# Designing a minibinder for a MarR family regulator

The target is a MarR family transcriptional regulator from Microbacterium, or possibly one domain of it.

Target sequence: MTSAAHPIDSAQAPAEGDPGRPERVARLVEQLRLVDAQLVRQRSSPSGFSDADRAVIRLILEETARGSEITPSFIAARLHLTPPAVTAIVDRLSRAGIATVSPHPTDRRKKLVTPLDDSIDADHVDPLTSRLRALAARLSPEDSAVIADFLQDVLTAISAR

Starting binder, 80 residues: SRSEDIRRQLLITLRNLAYLDRAFAATGDPAYDEARRRVREMIRELERVLRDGDDAEKRELAKRARRQAVALIFNGPNAQ

Backbone model:
């Protein structure tokens, strides 16, 4: 929009669509939250599975493919979840036939979490996360640092309550 | 055994159908109706293979059933 050229204009950037304006960034964050809430409703209907559950499934599949041992404490540390949350998630995945829990081979007080079927490709079943990672990988280091700082501030603001 | 594996997948797949039935009843969203049809087809295949399948058929169908279950968790009713 061009306030200076009211009568007949078309050369000026629109006020709300300007890619360089902070208002556009704020709108995109709002839209992202709305879209994510819609996706959560579509995926998390009465079954009770959450985004944390999906993150744990993806982690188990990826780390097993690397030959890594997976314990509840590894899951908690890697995904920034509390030990009780990890226990609840692992129980849900076991009941759903996605993962199994067994005694750790060298310390029977610990448990190993393994996928019931280790041939499942994490990228195939969760292509959205793979696409998001690919988008981030295209960023220059400079742009990545700026975007990461901003996203961290957003996450802090949402979590502050 | 391979038959035990198929029975386990049948129980899980029946549980998934019950979930999709409730979601379709609550929302009316055609995506849940399409998902129910795919899951019922898997149930029929699991029942057939439990009855008539050899060990190789049972192994392959159990893998397909697990993949369907995981995809449903990630993608909801739009899972393949």
């Amino acid at each position: 929009m061009t306030s200076a050229a009211h009568p007949i204009d078309s050369a000026q950037a629109p006020a709300e669509g300007d890619p360089g304006r902070p208002e556009r960034v704020a709108r995109l964050v709002e839209q992202l939250r709305l879209v994510d809430a819609q996706l959560v409703r579509q995926r998390s209907s009465p079954s009770g599975f959450s985004d944390a559950d999906r993150a744990v499934i993806r982690l188990i599949l990826e780390e097993t493919a690397r030959g890594s041992e997976i314990t509840p404490s590894f899951i908690a540390a890697r995904l920034h979840l509390t030990p009780p949350a990890v226990t609840a998630i692992v129980d849900r995945l076991s009941r759903a036939g996605i993962a199994t829990v067994s005694p750790h081979p060298t310390d029977r007080r610990k448990k190993l979490v393994t996928p019931l079927d280790d041939s499942i490709d994490a990228d195939h079943v969760d292509p959205l996360t793979s696409r998001l990672r690919a988008l981030a990988a295209r960023l220059s280091p400079e742009d990545s640092a700026v975007i990461a700082d901003f996203l961290q501030d957003v996450l802090t603001a949402i979590s502050a309550r | 055994s391979r038959s035990e594996d198929i029975r386990r997948q049948l129980l899980i797949t029946l549980r998934n159908l019950a979930y999709l039935d409730r979601a379709f009843a609550a929302t009316g969203d055609p995506a849940y109706d399409e998902a129910r049809r795919r899951v019922r087809e898997m149930i029929r295949e699991l029942e057939r293979v439990l009855r008539d399948g050899d060990d190789a058929e049972k192994r392959e169908l159990a893998k397909r059933a697990r993949r369907q279950a995981v995809a449903l968790i990630f993608n909801g009713p739009n899972a393949q």

The target's site combines nonpolar residues, including Phe49, Ile57, Ile98 and Val125, with loops bearing Pro46, Ser47 and Asp117. All structures and binding changes here come from a model that scores predicted interfaces, not from measurements. Each variant mutates the working design, meaning the best binder so far.

## Variant 1

Q: What follows from changing glutamine 9 to tryptophan, tyrosine 19 to histidine and tyrosine 32 to glutamine?

A: The modelled interface deteriorates. Both tyrosines originally hydrogen-bond to target Ser45, and Tyr19 also rests against target Pro46 and Ser47. Shorter replacements may not reach, but the variant cannot be placed reliably enough to tell.

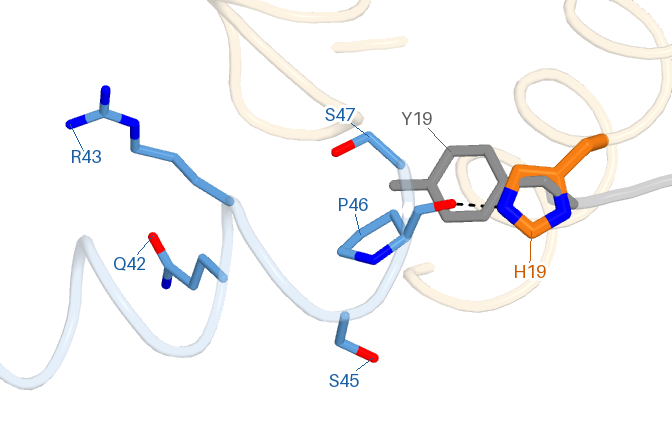
Tyrosine 19 to histidine near target Ser45, Pro46 and Ser47, with the old side chain gray, the new orange and target residues blue. Only one of the repeated predictions is pictured each time, with dashes for its possible hydrogen bonds; only those that persist from model to model count as bonds in the text.

## Variant 2

Q: How do arginine 22 to lysine, tyrosine 32 to threonine and arginine 67 to asparagine fare?

A: They are predicted to be deleterious. The arginines only graze the target, so losing the tyrosine's hydrogen bond to target Ser45 is a plausible cause, though the new pose is uncertain.

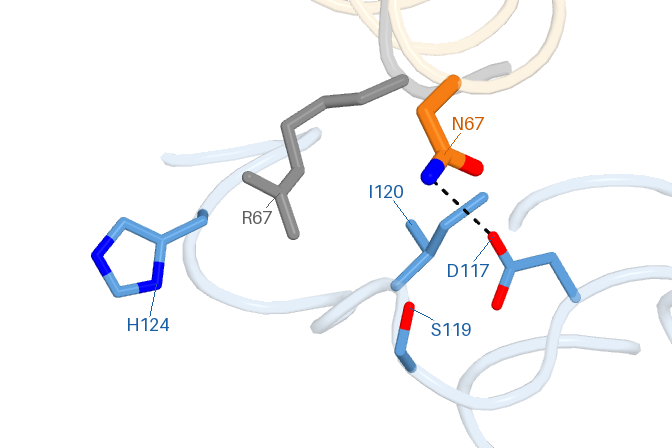
Arginine 67 to asparagine near target Ser119, Ile120 and His124.

## Variant 3

Q: What about tyrosine 32 to glutamine, lysine 63 to threonine and asparagine 75 to isoleucine?

A: This variant is far inferior by the score. Binder Asn75 originally hydrogen-bonds to the target's Val125 backbone, which an isoleucine side chain cannot do. That may compound the loss of Tyr32, although no dependable pose emerges.

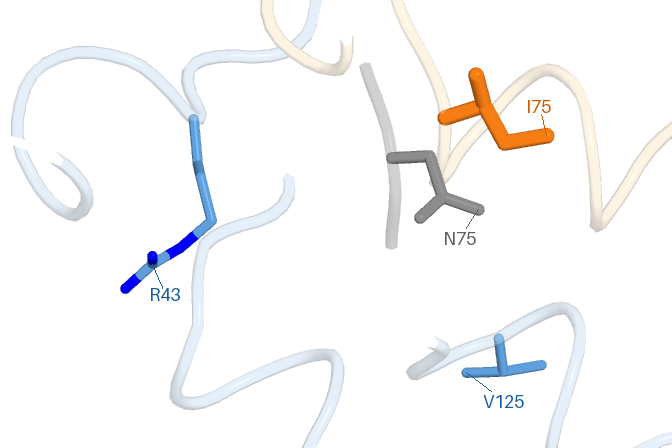
Asparagine 75 to isoleucine near target Arg43 and Val125.

## Variant 4

Q: What comes of tyrosine 19 to histidine, tyrosine 32 to aspartate and arginine 67 to glutamate?

A: The modelled interface deteriorates sharply. Both partners of target Ser45 are replaced, and added negative charge may be unwelcome near target Asp117. The new contacts are unresolved.

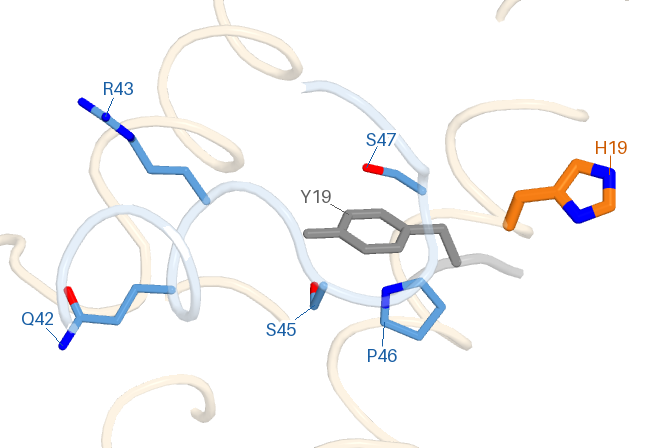
Tyrosine 19 to histidine, overlaid on the earlier pose, near target Ser45, Pro46 and Ser47.

## Variant 5

Q: What do arginine 22 to isoleucine, arginine 66 to isoleucine and asparagine 75 to glutamate do?

A: They are predicted to be strongly deleterious. Isoleucine cannot reproduce binder Arg66's salt bridge to target Asp117, and glutamate's side chain cannot donate a hydrogen bond to the target's Val125 backbone. Without a trustworthy pose, both explanations are tentative.

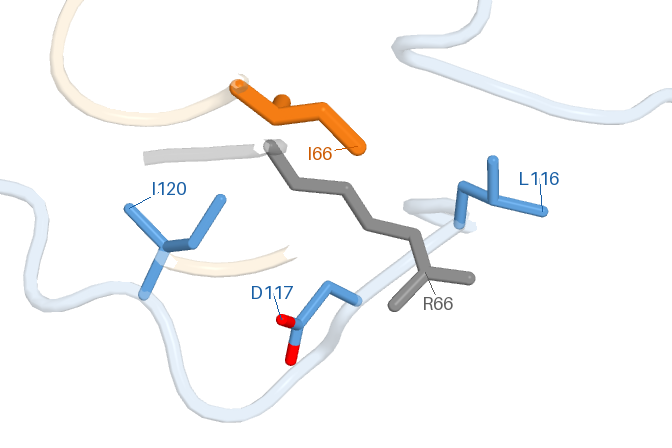
Arginine 66 to isoleucine, overlaid on the earlier pose, near target Leu116, Asp117 and Ile120.

## Variant 6

Q: How does the binder respond to arginine 22 to threonine, lysine 63 to glycine and proline 77 to arginine?

A: The result is inferior by the score. Contacts explain little, since the original residues touch the target lightly at most and the new pose is unclear. Glycine may destabilize binder helix 3.

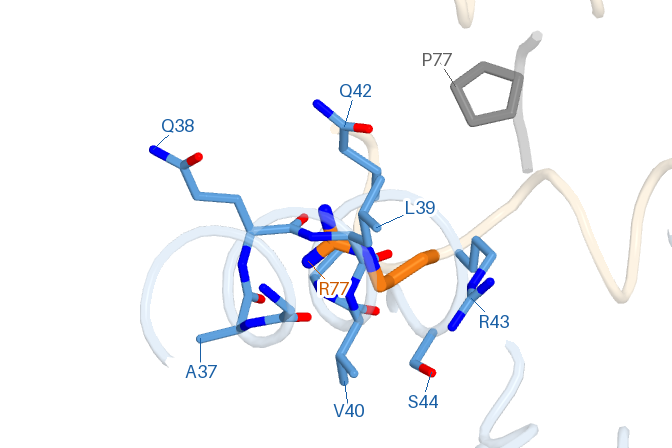
Proline 77 to arginine, overlaid on the earlier pose, near target Asp36 through Ser44.

## Variant 7

Q: What happens with tyrosine 32 to glutamate, lysine 63 to glutamine and valine 70 to alanine?

A: The modelled interface deteriorates greatly, so the starting binder remains the working design. Its Val70 sits against target Ile98 and Val125. Alanine may leave a gap there, adding to the loss of Tyr32, but the variant's placement is uncertain.

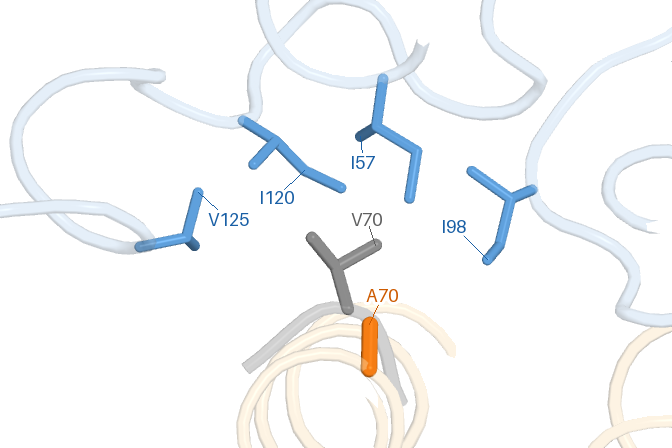
Valine 70 to alanine, overlaid on the earlier pose, near target Ile98 and Val125.

## Variant 8

Q: What about threonine 27 to serine, alanine 69 to tyrosine and valine 70 to isoleucine?

A: This variant is far superior by the score and becomes the working design. Binder Tyr69 reaches target Ile98, which alanine does not, while Ile70 keeps valine's contacts and Ser27 makes no steady ones. The larger side chains probably fill the nonpolar patch better, though no mutation can be credited alone. Elsewhere, binder Asn16 gains a hydrogen bond to the target's Ala96 backbone, and binder Leu20 and Phe24 replace Tyr19 against target Ser47 and Pro46.

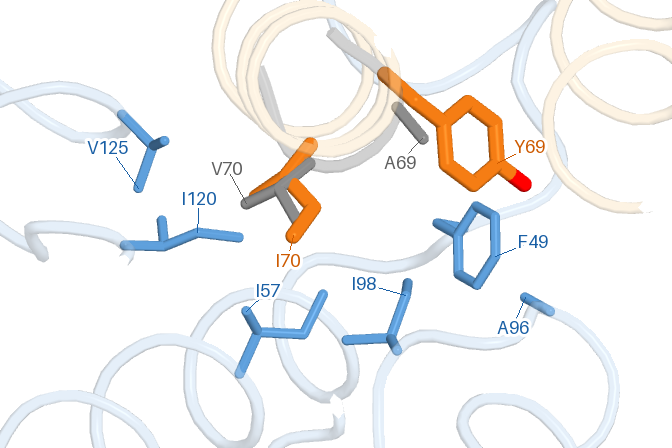
Valine 70 to isoleucine and alanine 69 to tyrosine near target Phe49, Ile98 and Val125.

## Variant 9

Q: How do serine 3 to arginine, threonine 13 to glutamine and lysine 63 to arginine fare?

A: They are predicted to be strongly deleterious. Their own contacts are unchanged, yet binder Asn16 loses its hydrogen bond, and binder Leu20 and Ala23 leave target Ser47 and Pro46. Binder helix 1 may have shifted.

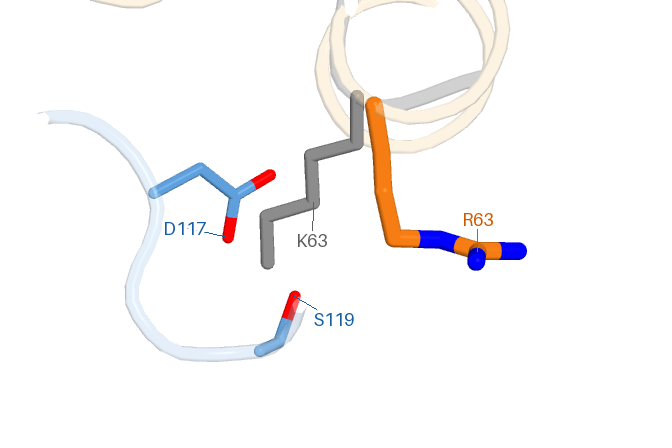
Lysine 63 to arginine near target Asp117 and Ser119.

## Variant 10

Q: What follows from glutamate 4 to arginine, threonine 13 to glutamine and arginine 59 to glutamate?

A: The modelled interface deteriorates sharply. None of these positions steadily contacts the target, but the same helix 1 contacts vanish as in variant 9. The shared Gln13 is the suspect, perhaps through its extra length, although it is never tested alone.

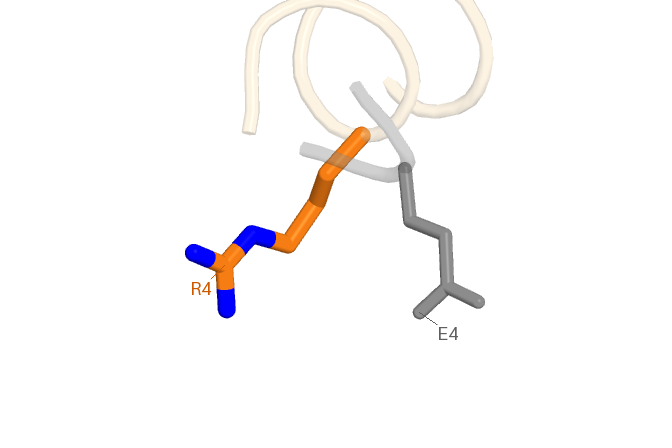
Glutamate 4 to arginine, with no target residue close enough to draw.

## Variant 11

Q: What do isoleucine 12 to tryptophan, arginine 66 to serine and arginine 67 to tyrosine do?

A: By the score, the variant is inferior. Binder Trp12 fits more closely against target Ala96 and Gly97, and Tyr67 adds contact with target Val125. However, Ser66 lacks arginine's hydrogen bond to the target's Gly97 backbone and its reach to Ile120, and binder Tyr32 loses a hydrogen bond to the target's Gln42 backbone. Extra aromatic packing apparently fails to compensate.

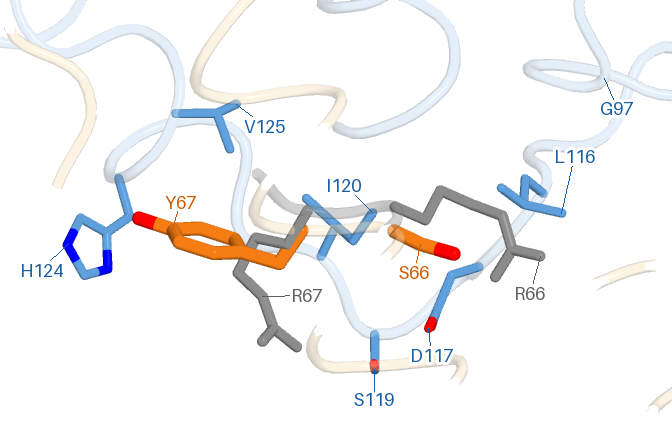
Arginine 66 to serine and arginine 67 to tyrosine near target Gly97, Asp117, His124 and Val125.

## Variant 12

Q: What comes of leucine 10 to phenylalanine, glutamate 47 to arginine and leucine 72 to phenylalanine?

A: The set is predicted to be beneficial and joins the working design. None of these positions steadily touches the target before or after, but binder Tyr19 regains contact with target Ser47. The phenylalanines might adjust packing between the binder's helices, though the contacts leave the cause open.

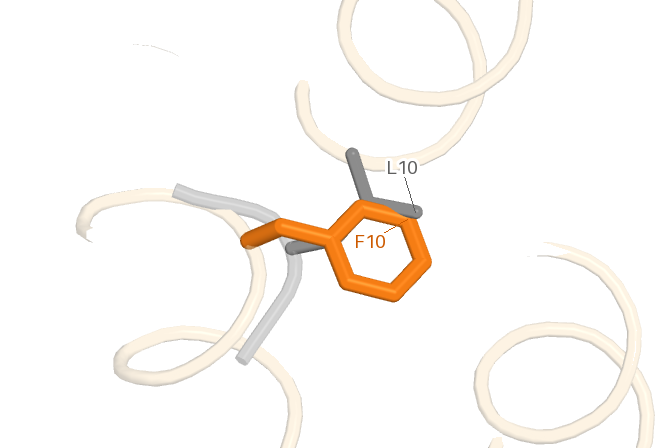
Leucine 10 to phenylalanine, with no target residue close enough to draw.

## Variant 13

Q: What happens with isoleucine 12 to leucine, phenylalanine 24 to aspartate and glycine 76 to glutamine?

A: The result is far inferior by the score. Binder Leu12 settles against target Ala96, but Asp24 loses phenylalanine's contact with target Pro46, whose nonpolar ring probably suits an aromatic partner better than a charge. Binder Gln9, Arg15 and Tyr19 also lose contacts.

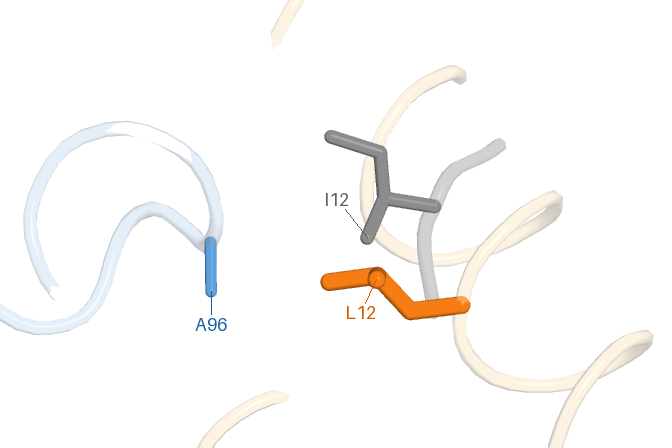
Isoleucine 12 to leucine near target Ala96, with the old binder overlaid on the new pose.

## Variant 14

Q: How do arginine 15 to glutamine, alanine 71 to histidine and proline 77 to valine fare?

A: The modelled interface deteriorates. Binder His71 leans on target Val125, but Gln15, perhaps too short, loses arginine's hydrogen bond to the target's Arg95 backbone. Binder Tyr32 also loses its bond to target Gln42, and Tyr69 its contact with target Ile98.

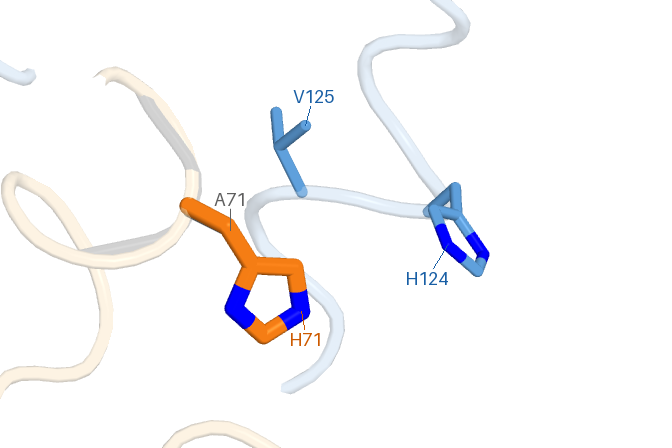
Alanine 71 to histidine near target His124 and Val125.

## Variant 15

Q: What about arginine 15 to threonine, lysine 63 to methionine and alanine 71 to glutamate?

A: These mutations are predicted to be deleterious. Binder Glu71 hydrogen-bonds to target His124, and Arg67 gains polar contacts with target Asp117 and Ser119. Other changes seem to outweigh these: the bond to target Arg95 disappears again, Met63 only brushes target Asp117, and Tyr69 trades target Ile98 for Phe49.

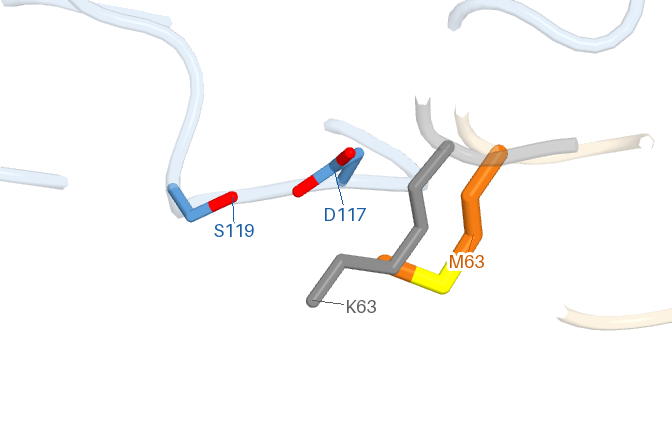
Lysine 63 to methionine near target Asp117 and Ser119.

## What this target wants

The best design is variant 12, far superior to the start by the score. It carries Phe10, Ser27, Arg47, Tyr69, Ile70 and Phe72, and its interface is confidently predicted.

Final sequence: SRSEDIRRQFLITLRNLAYLDRAFAASGDPAYDEARRRVREMIRELRRVLRDGDDAEKRELAKRARRQYIAFIFNGPNAQ

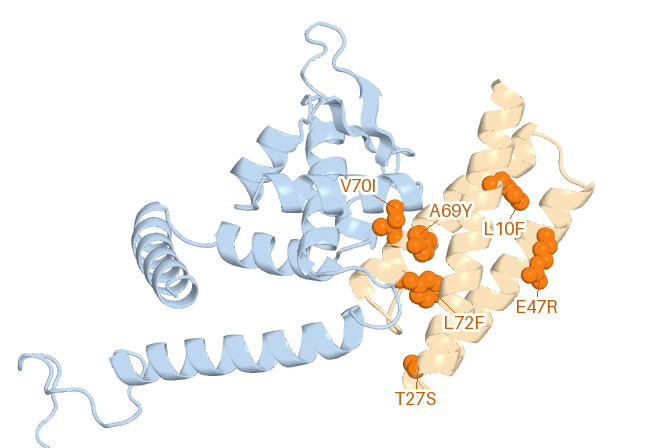
The final complex, with the target pale blue, the binder pale orange and side chains that differ from the start as orange spheres.

The predictions favor large nonpolar or aromatic side chains on binder helix 3. Tyr69 and Ile70 together cover target Ile98 and Val125, while Ile73 and Phe74, never varied, lie against target Arg54 and Ile57. On binder helix 1, Tyr19, Leu20, Ala23 and Phe24 offer a largely nonpolar surface to target Pro46 and Ser47.

Around this packing, the predictions favor hydrogen-bonding partners for the target's backbone: binder Arg15, Asn16, Tyr32, Arg66 and Asn75, with Arg66 also forming a salt bridge to target Asp117. They disfavor variants that replace binder Tyr32 or Asn75, shorten Arg15 or Arg66, or introduce Gln13, Asp24 or Ala70. Because the mutations come in groups, each of these preferences remains an inference.